# Side-chain changes in a nanobody against a bacterial nucleotidyltransferase domain

The nanobody covered a mostly helical surface of its target, a bacterial polymerase beta nucleotidyltransferase domain-containing protein. Aromatic and aliphatic side chains lay there among charged residues, beside a short strand and loops. All structures and binding changes described here were computational predictions, not experimental observations.

Target sequence: MRWNSMSPDEAPLQKRLAAIFSDTPGLCFAVLVGSRATGAASSSSDWDVALQWAKPGLDMDTLACEERLRERLAHALECSLESVDLINLSSAGLAMRAAVAEEGVPLYGDAELAWFHFLSRTWRELEQWQWEREHHAA

Starting nanobody sequence: ELQLVESGGGLVQAGGSLTVSCAASGFTISDYALGWSRQAPGKERELVAYIQRSGSKAYEDTVKGRFTISRDNAKNTLYLQMNSLKPEDTAMYYCARMSVSDDEGIYWGQGTQVTVSG

Folding the sequences together gives this model.
């Protein structure tokens, strides 16, 4: 299933997922990534969801929220828990963050300031990475 | 030969509208995420509008509702429609292509000046 449009056939699921995300304390935004975001998915493909939490890092409260979220998402998506992969963007490397910025499909929070700040930070880091390559290669 | 060429900048009165364009050559714009950044005198360049490969769009808070990013794949051209312009929108506007996946990084255009008076 491709999750990158406001198709009428997909609207009830998209609204259910958005409600789940909005009911998740401390979650700033959620973005679909991987094969389901790019359109390369099969029915057996994982659901890869990148998350930005308001509190950076891993703590016990965030981990508990992630597990509850995983359960709710698996139920709504009618798949196993193991088919839902949650990615914490606060601990992700530049390559993952760039993939989210380039290819991701926002599921929740894309109108929020945190989402644009993530895009802006990722863009700035790529700019610096390119500068370092050009000046180290010289 | 990869190029990004901005055009359409100029002088406009506060409250007016302007569209800047970015003609791309050497690559297909629908294969990449694209953005508009601006740099005012004495300030750092800042991203103001962004379009993902999927077509999903995002905007900096002070331009949201006034600026619209779009692309025309047939013309291989990126646009920024700017409405309700304010003096603080005065800047050099740059389009850019982002990709980390093929080890190319960011390609910048040369910029087009937008000046908002009054």
């Amino acid at each position: 299933m491709r999750w990158n449009s406001m198709s009428p056939d997909e609207a009830p699921l998209q609204k259910r997922l958005a409600a789940i995300f909005s009911d998740t304390p401390g979650l700033c935004f959620a973005v679909l990534v991987g094969s389901r975001a790019t359109g390369a998915a099969s029915s057996s493909s994982d659901w890869d969801v990148a998350l930005q939490w308001a509190k950076p890092g891993l703590d016990m409260d965030t981990l508990a929220c992630e597990e509850r979220l995983r359960e709710r998402l698996a139920h709504a998506l009618e798949c196993s828990l193991e088919s839902v992969d949650l990615i914490n963007l606060s601990s992700a490397g530049l390559a993952m963050r760039a993939a989210v910025a380039e290819e991701g499909v926002p599921l929740y929070g894309d109108a929020e300031l945190a989402w644009f700040h993530f895009l802006s930070r990722t863009w700035r880091e790529l700019e610096q990475w390119q500068w370092e390559r050009e000046h180290h290669a010289a | 030969e990869l190029q990004l060429v901005e055009s359409g900048g100029g002088l406009v009165q506060a409250g007016g509208s302007l569209t800047v364009s970015c003609a791309a050559s050497g690559f297909t714009i629908s294969d990449y995420a694209l953005g508009w950044s601006r740099q005012a005198p004495g300030k750092e360049r800042e991203l103001v509008a962004y379009i993902q490969r999927s077509g999903s769009k995002a905007y900096e808070d002070t331009v949201k509702g006034r600026f619209t990013i779009s692309r025309d794949n047939a013309k291989n051209t990126l646009y920024l429609q700017m409405n309700s312009l304010k003096p603080e929108d005065t800047a050099m506007y740059y389009c850019a292509r982002m990709s980390v996946s093929d080890d190319e990084g960011i390609y910048w255009g040369q910029g087009t000046q937008v000046t908002v008076s009054g």

Residues were numbered sequentially along each chain, without an antibody numbering scheme. The binder used its framework and its three binding loops, CDR1 to CDR3, and each round applied substitutions to the best design so far.

## Loop contacts around target E102 and F116

Round 1 changed A to V at position 33 in CDR1. Predicted binding by this variant trailed that of the starting design. The alanine had rested against target E102. A branched side chain may have been too large there, but the variant could not be placed reliably on the target.

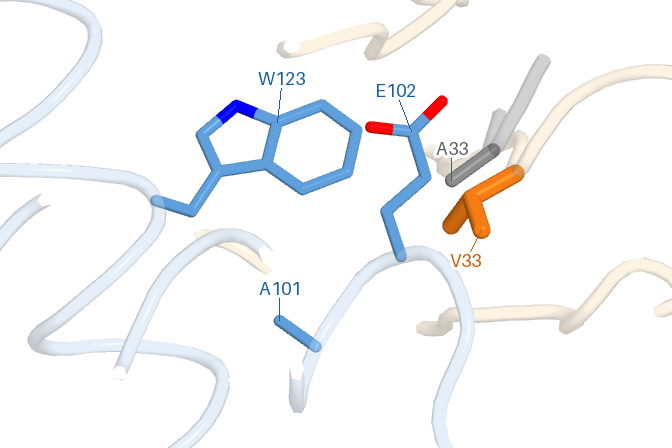
A to V at position 33 near target A101, E102 and W123, with the old side chain gray, the new one orange and target residues blue. These views use one predicted model apiece and draw its polar contacts as dashes; a bond that most other predictions lack is treated as absent in the text.

Round 2 combined A to L at position 58, Y to V at position 59 and V to L at position 100. If these went ahead, the starting design was expected to remain the better binder. In CDR2, A58 had packed against target F116 and Y59 had grazed it, while V100 in CDR3 had met target A98 and L126. No dependable pose emerged, and no single substitution could be blamed.

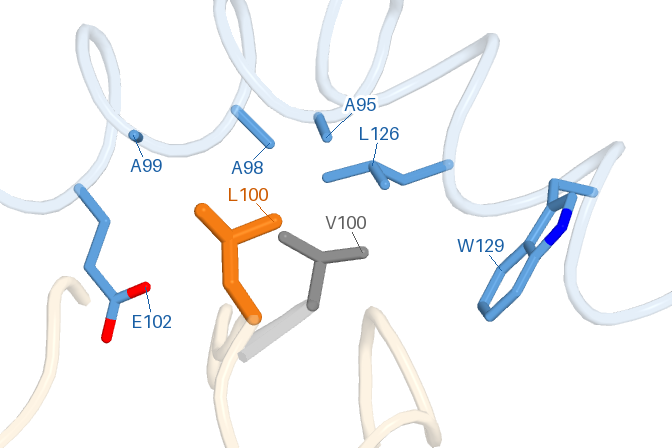
V to L at position 100, shown with target A95, A98, L126 and W129.

In round 3, the substitution of A to W at position 58 reduced predicted affinity. The large indole ring may not have fitted where alanine met target F116, although the binding geometry was too uncertain to show this.

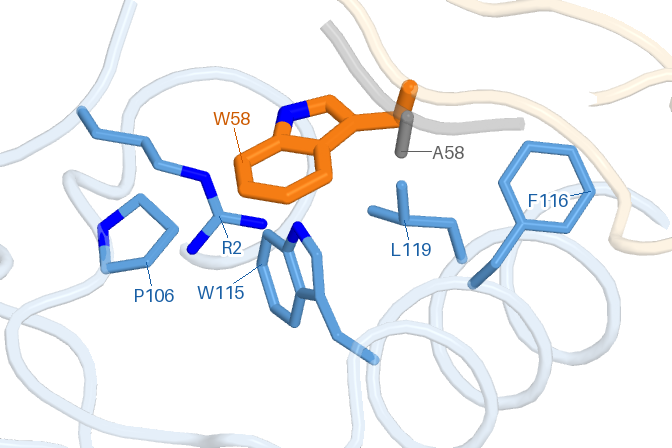
A to W at position 58, shown with target P106, W115, F116 and L119.

Round 4 changed Y to M at position 59, which seemed to do nothing for modelled binding. Both side chains only brushed target F116, suggesting a peripheral position. Binder V100 gained contacts with target A99 and E102 without evident benefit.

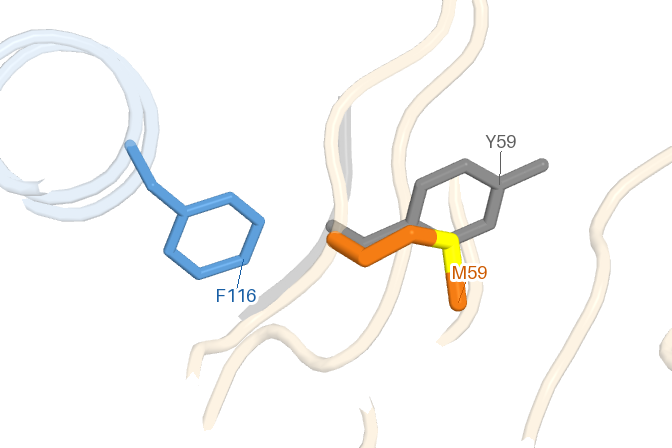
Y to M at position 59 beside target F116.

Round 5 combined A to F at position 58, V to I at position 100 and S to K at position 101. Put simply, the binder was predicted to stick about as before. Phenylalanine reached beyond target F116 to P106, W115 and L119, and isoleucine added target L94 and A95. Lysine found no stable partner, where serine had grazed target E102. Binder Q52 and R53 lost hydrogen bonds to the backbone of target V100 and E102, respectively, perhaps offsetting the added packing.

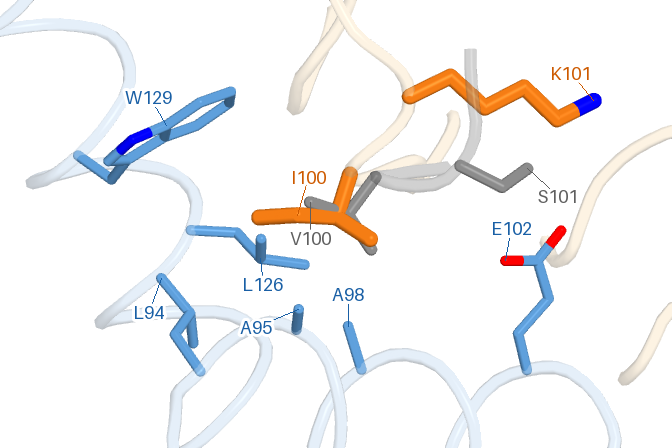
V to I at position 100 and S to K at position 101, with target L94, A95, A98, E102 and L126.

Round 6 changed Y to R at position 32, S to L at position 56 and Y to I at position 59. Computed binding resembled that of the starting design. Arginine turned a marginal CDR1 contact with target E102 into a salt bridge. Position 56 still lay against target P106, and position 59 still skimmed target F116. Binder K64 lost its hydrogen bond to the backbone of target A111, so gains and losses may have cancelled.

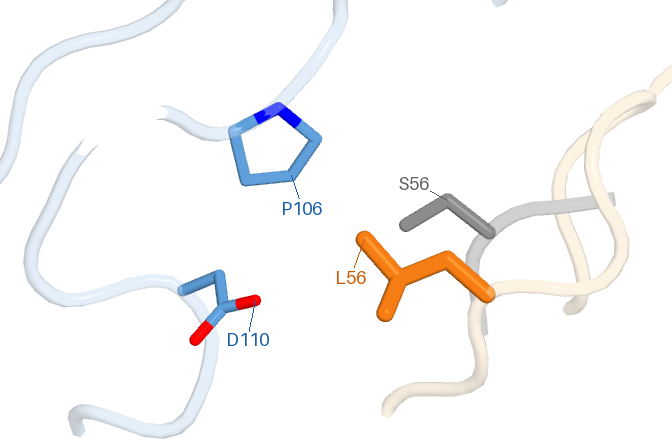
S to L at position 56 near target P106 and D110.

## CDR2 and the target segment around A101

Round 7 combined Q to T at position 52, A to I at position 58 and I to Q at position 106. With these adopted, the variant was expected to bind less well than the starting design. Binder Q52 had hydrogen-bonded to the target backbone, A58 had met target F116, and I106 had packed against target W123, L126 and E127. A polar glutamine might suit that last patch poorly, but the variant had no trustworthy pose and the effects could not be separated.

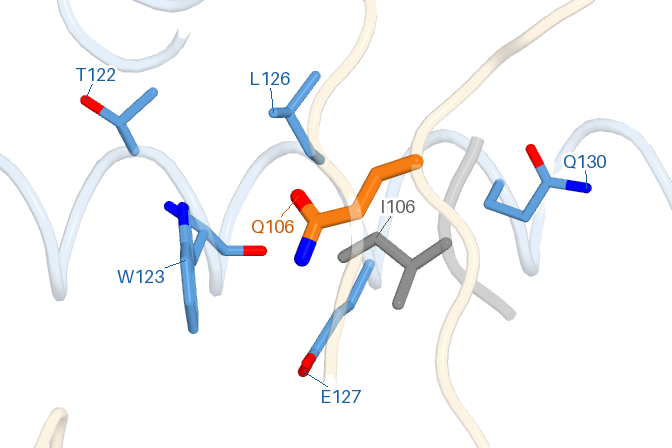
I to Q at position 106, shown with target W123, L126, E127 and Q130.

In round 8, still on the starting design, Q to L at position 52 greatly enhanced predicted affinity. Glutamine had touched target A101 and hydrogen-bonded to the backbone of target V100, A101 and G104. Leucine gave up those bonds and packed against target A101, G104 and W115. The site apparently rewarded nonpolar packing more than bonds from an amide that must first shed water. This variant became the best design so far.

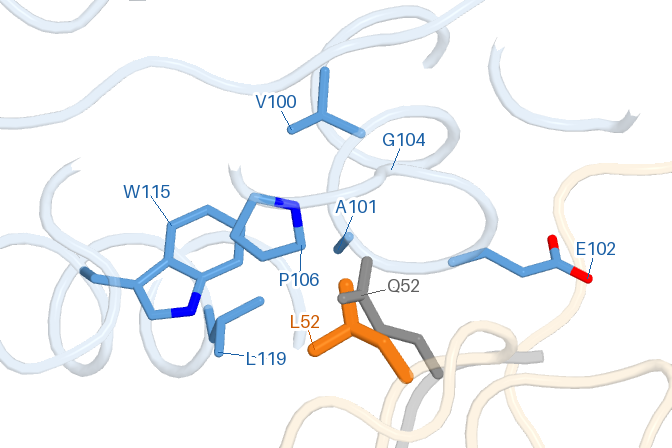
Q to L at position 52 among target V100, A101, G104 and W115.

Round 9 changed R to I at position 53, which seemed to help modelled binding. The main-chain hydrogen bond with target E102 persisted, while a salt bridge to target E103 gave way to packing against both glutamates. Binder Y50 lost its packing against target A101. Exposed salt bridges often contribute little, and covering the glutamates' carbon atoms may have been worth more. The substitution was carried forward.

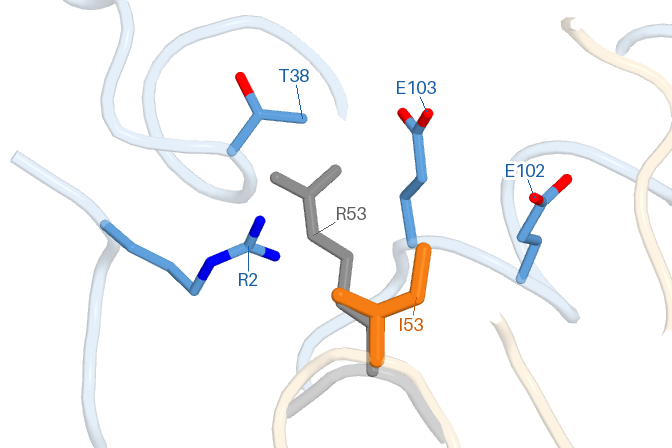
R to I at position 53 beside target E102 and E103.

## CDR3 and the target helix bearing R133

Round 10 changed D to G at position 103. In short, predicted binding was about as tight as before. A salt bridge to target R133 was replaced by a hydrogen bond from the binder backbone, possibly an even trade. Binder Y50 regained packing against target A101, and binder S54 lost a hydrogen bond to the backbone of target G104. Aspartate was retained.

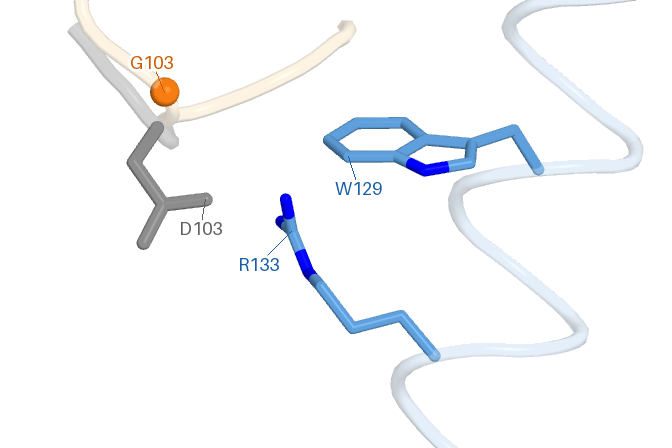
D to G at position 103 near target W129 and R133.

Round 11 changed E to M at position 104. Predicted binding by this variant surpassed that of the best design so far. Glutamate had scarcely reached target Q130, whereas methionine lay against target L94, A95, L126 and W129. Its flexible, nonpolar chain probably suited this hydrophobic patch. Binder Y50 and V100 also picked up packing against target A101 and A99, respectively. Methionine was kept.

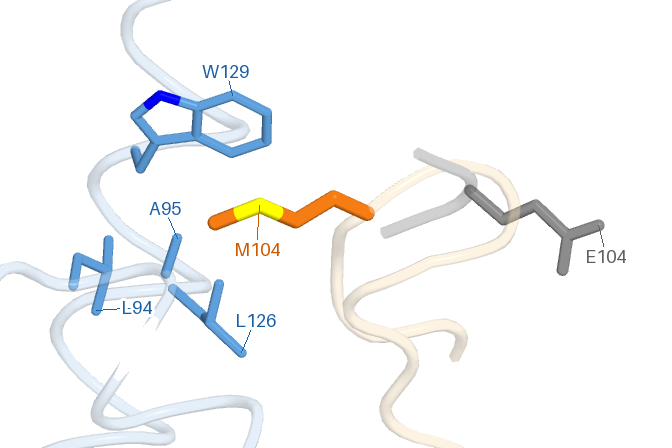
E to M at position 104, with the old binder laid onto the new pose, near target L94, A95, L126 and W129.

## CDR2 beside the target strand

Round 12 changed L to I at position 52. If this went ahead, the best design so far was expected to remain the stronger binder. Isoleucine met target P106 instead of A101, G104 and W115. Because the two side chains are isomers, the loss pointed to shape: branching next to the backbone probably kept isoleucine out of the space leucine filled.

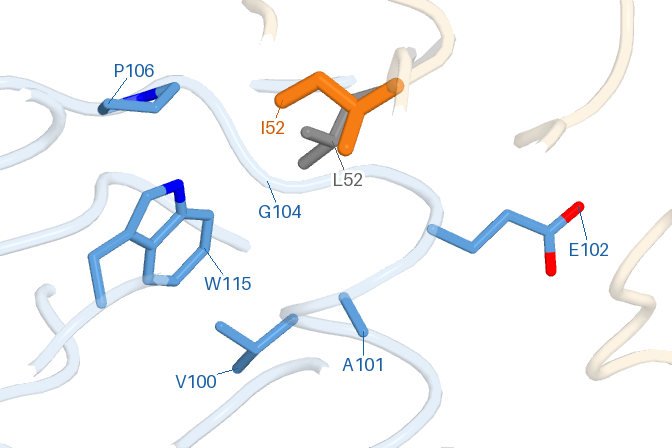
L to I at position 52, shown with target A101, G104, P106 and W115.

In round 13, S to T at position 54 sharply reduced predicted affinity. Serine had made only light contact with target S5, G104, V105 and P106. Threonine hydrogen-bonded to the backbone of target G104 and packed against V105. These apparently favorable contacts did not explain the loss, and serine stayed.

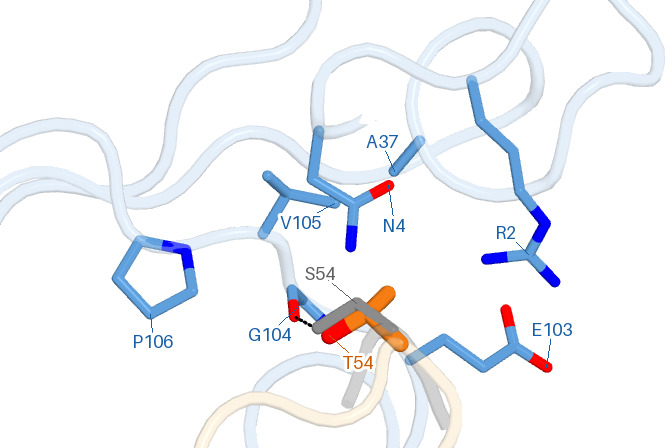
S to T at position 54 near target G104, V105 and P106.

## Loop contacts from target E102 to R133

Round 14 combined Y to H at position 32, L to S at position 34 and G to R at position 105. Together they seemed to help computed binding. Histidine hydrogen-bonded to target E102, which tyrosine had only grazed, while position 34 remained barely in contact with target W123. Arginine packed against target Q130, which glycine had hardly reached, despite lying near the like charge of target R133.

The backbones of binder A33 and D103 gained hydrogen bonds to target E102 and R133, respectively. Binder M104 added target A98, and binder V100 lost target A99. All three substitutions were carried forward, though none could be credited alone.

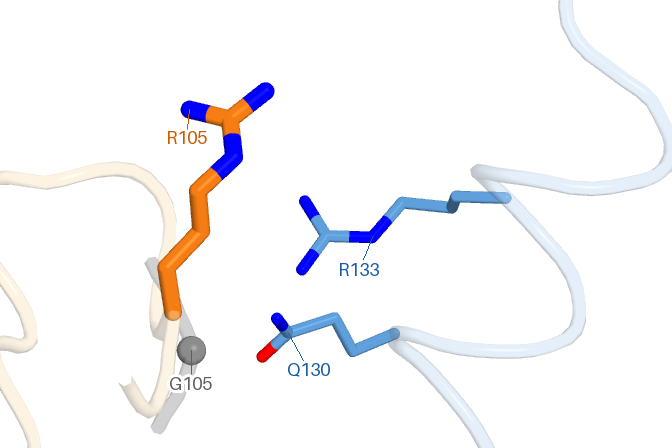
G to R at position 105 beside target Q130 and R133.

Round 15 changed L to F at position 52. Put simply, the binder was predicted to stick far less tightly. The ring kept target A101 and W115 but exchanged G104 for L119. Binder A33 lost its hydrogen bond to target E102. In the framework, E44 lost a salt bridge to target R124, R45 gained one to target E127, and L47 reached target L119. These scattered changes suggested that the larger ring shifted the binder's seating. Leucine stayed.

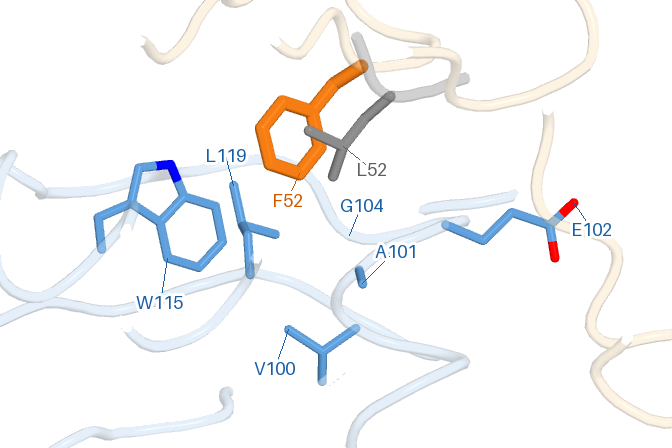
L to F at position 52 among target A101, G104, W115 and L119.

## CDR3 around target L126 and Q130

In round 16, M to I at position 104 lowered predicted affinity. Isoleucine kept target A95, L126 and W129 but lost A98. A new backbone hydrogen bond to target R133 and a salt bridge from binder R105 to target E134 did not compensate. Methionine, whose longer reach may have mattered, was retained.

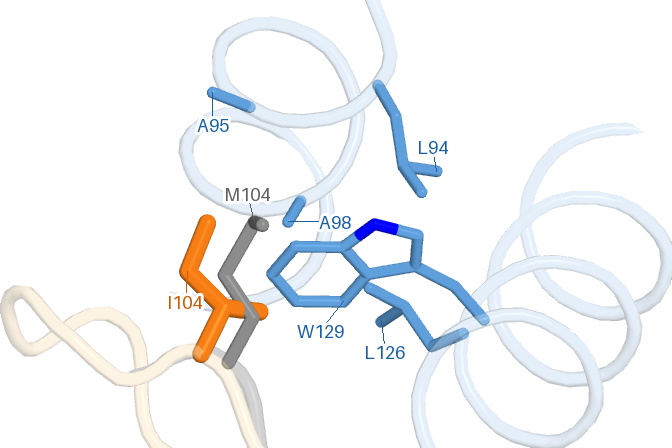
M to I at position 104, shown with target A95, A98, L126 and W129.

Round 17 changed I to L at position 106, which seemed to make no difference to modelled binding. Leucine preserved the packing against target W123, L126 and E127 and the backbone hydrogen bond to target Q130, although binder R105 no longer packed against Q130. This site apparently accepted either isomer, and isoleucine stayed.

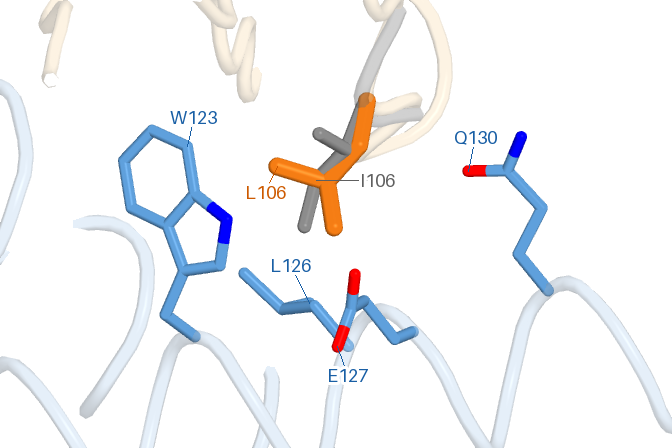
I to L at position 106 near target W123, L126, E127 and Q130.

Round 18 changed R to N at position 105. Predicted binding resembled that of the best design so far. Asparagine still lay against target Q130 and replaced the like-charge pairing with a hydrogen bond to target R133. Binder R45 gained a salt bridge to target E127, but binder D103 lost its bridge to R133 and binder I106 its packing against E127. These effects may have balanced, and the substitution was not kept.

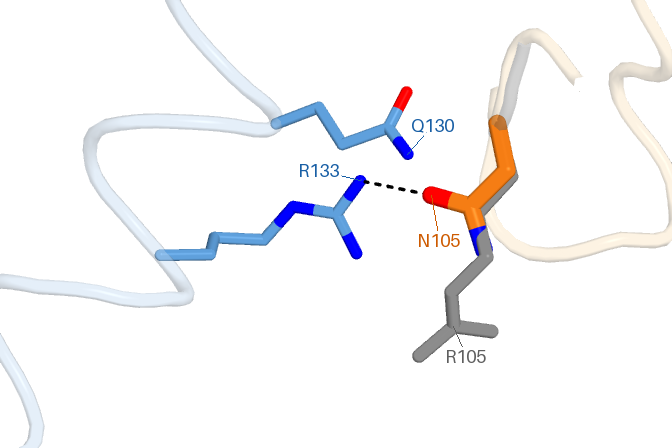
R to N at position 105 beside target Q130 and R133.

## The whole interface

The best design overall came from round 14 and was predicted to bind far better than the starting nanobody, with a confidently modelled interface. Its new residues were H32, S34, L52, I53, M104 and R105.

Final sequence: ELQLVESGGGLVQAGGSLTVSCAASGFTISDHASGWSRQAPGKERELVAYILISGSKAYEDTVKGRFTISRDNAKNTLYLQMNSLKPEDTAMYYCARMSVSDDMRIYWGQGTQVTVSG

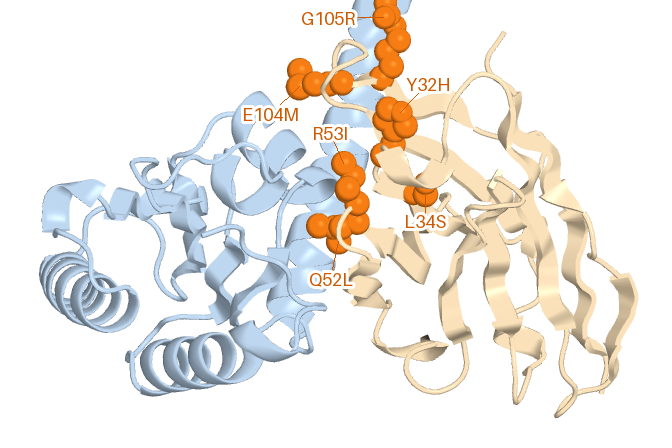
The final complex, with the target pale blue, the binder pale orange and side chains that differ from the start as orange spheres.

The predictions favored nonpolar side chains of particular shapes: leucine at binder position 52 against target A101, G104 and W115, isoleucine at 53 across target E102 and E103, and methionine at 104 against target A95, A98, L126 and W129. These supplemented a retained core in which binder L47, Y50, A96, M98 and I106 surrounded target W123, with leucine an equal alternative at 106. Binder H32, S34 and R105 were favored as a group, accompanied by added hydrogen bonds to target E102.

The predictions argued against isoleucine or phenylalanine at binder position 52 and isoleucine at 104. They also disfavored enlarging small residues to valine at 33, threonine at 54 or tryptophan at 58. Extra contacts or salt bridges alone did not reliably improve predicted binding to this surface.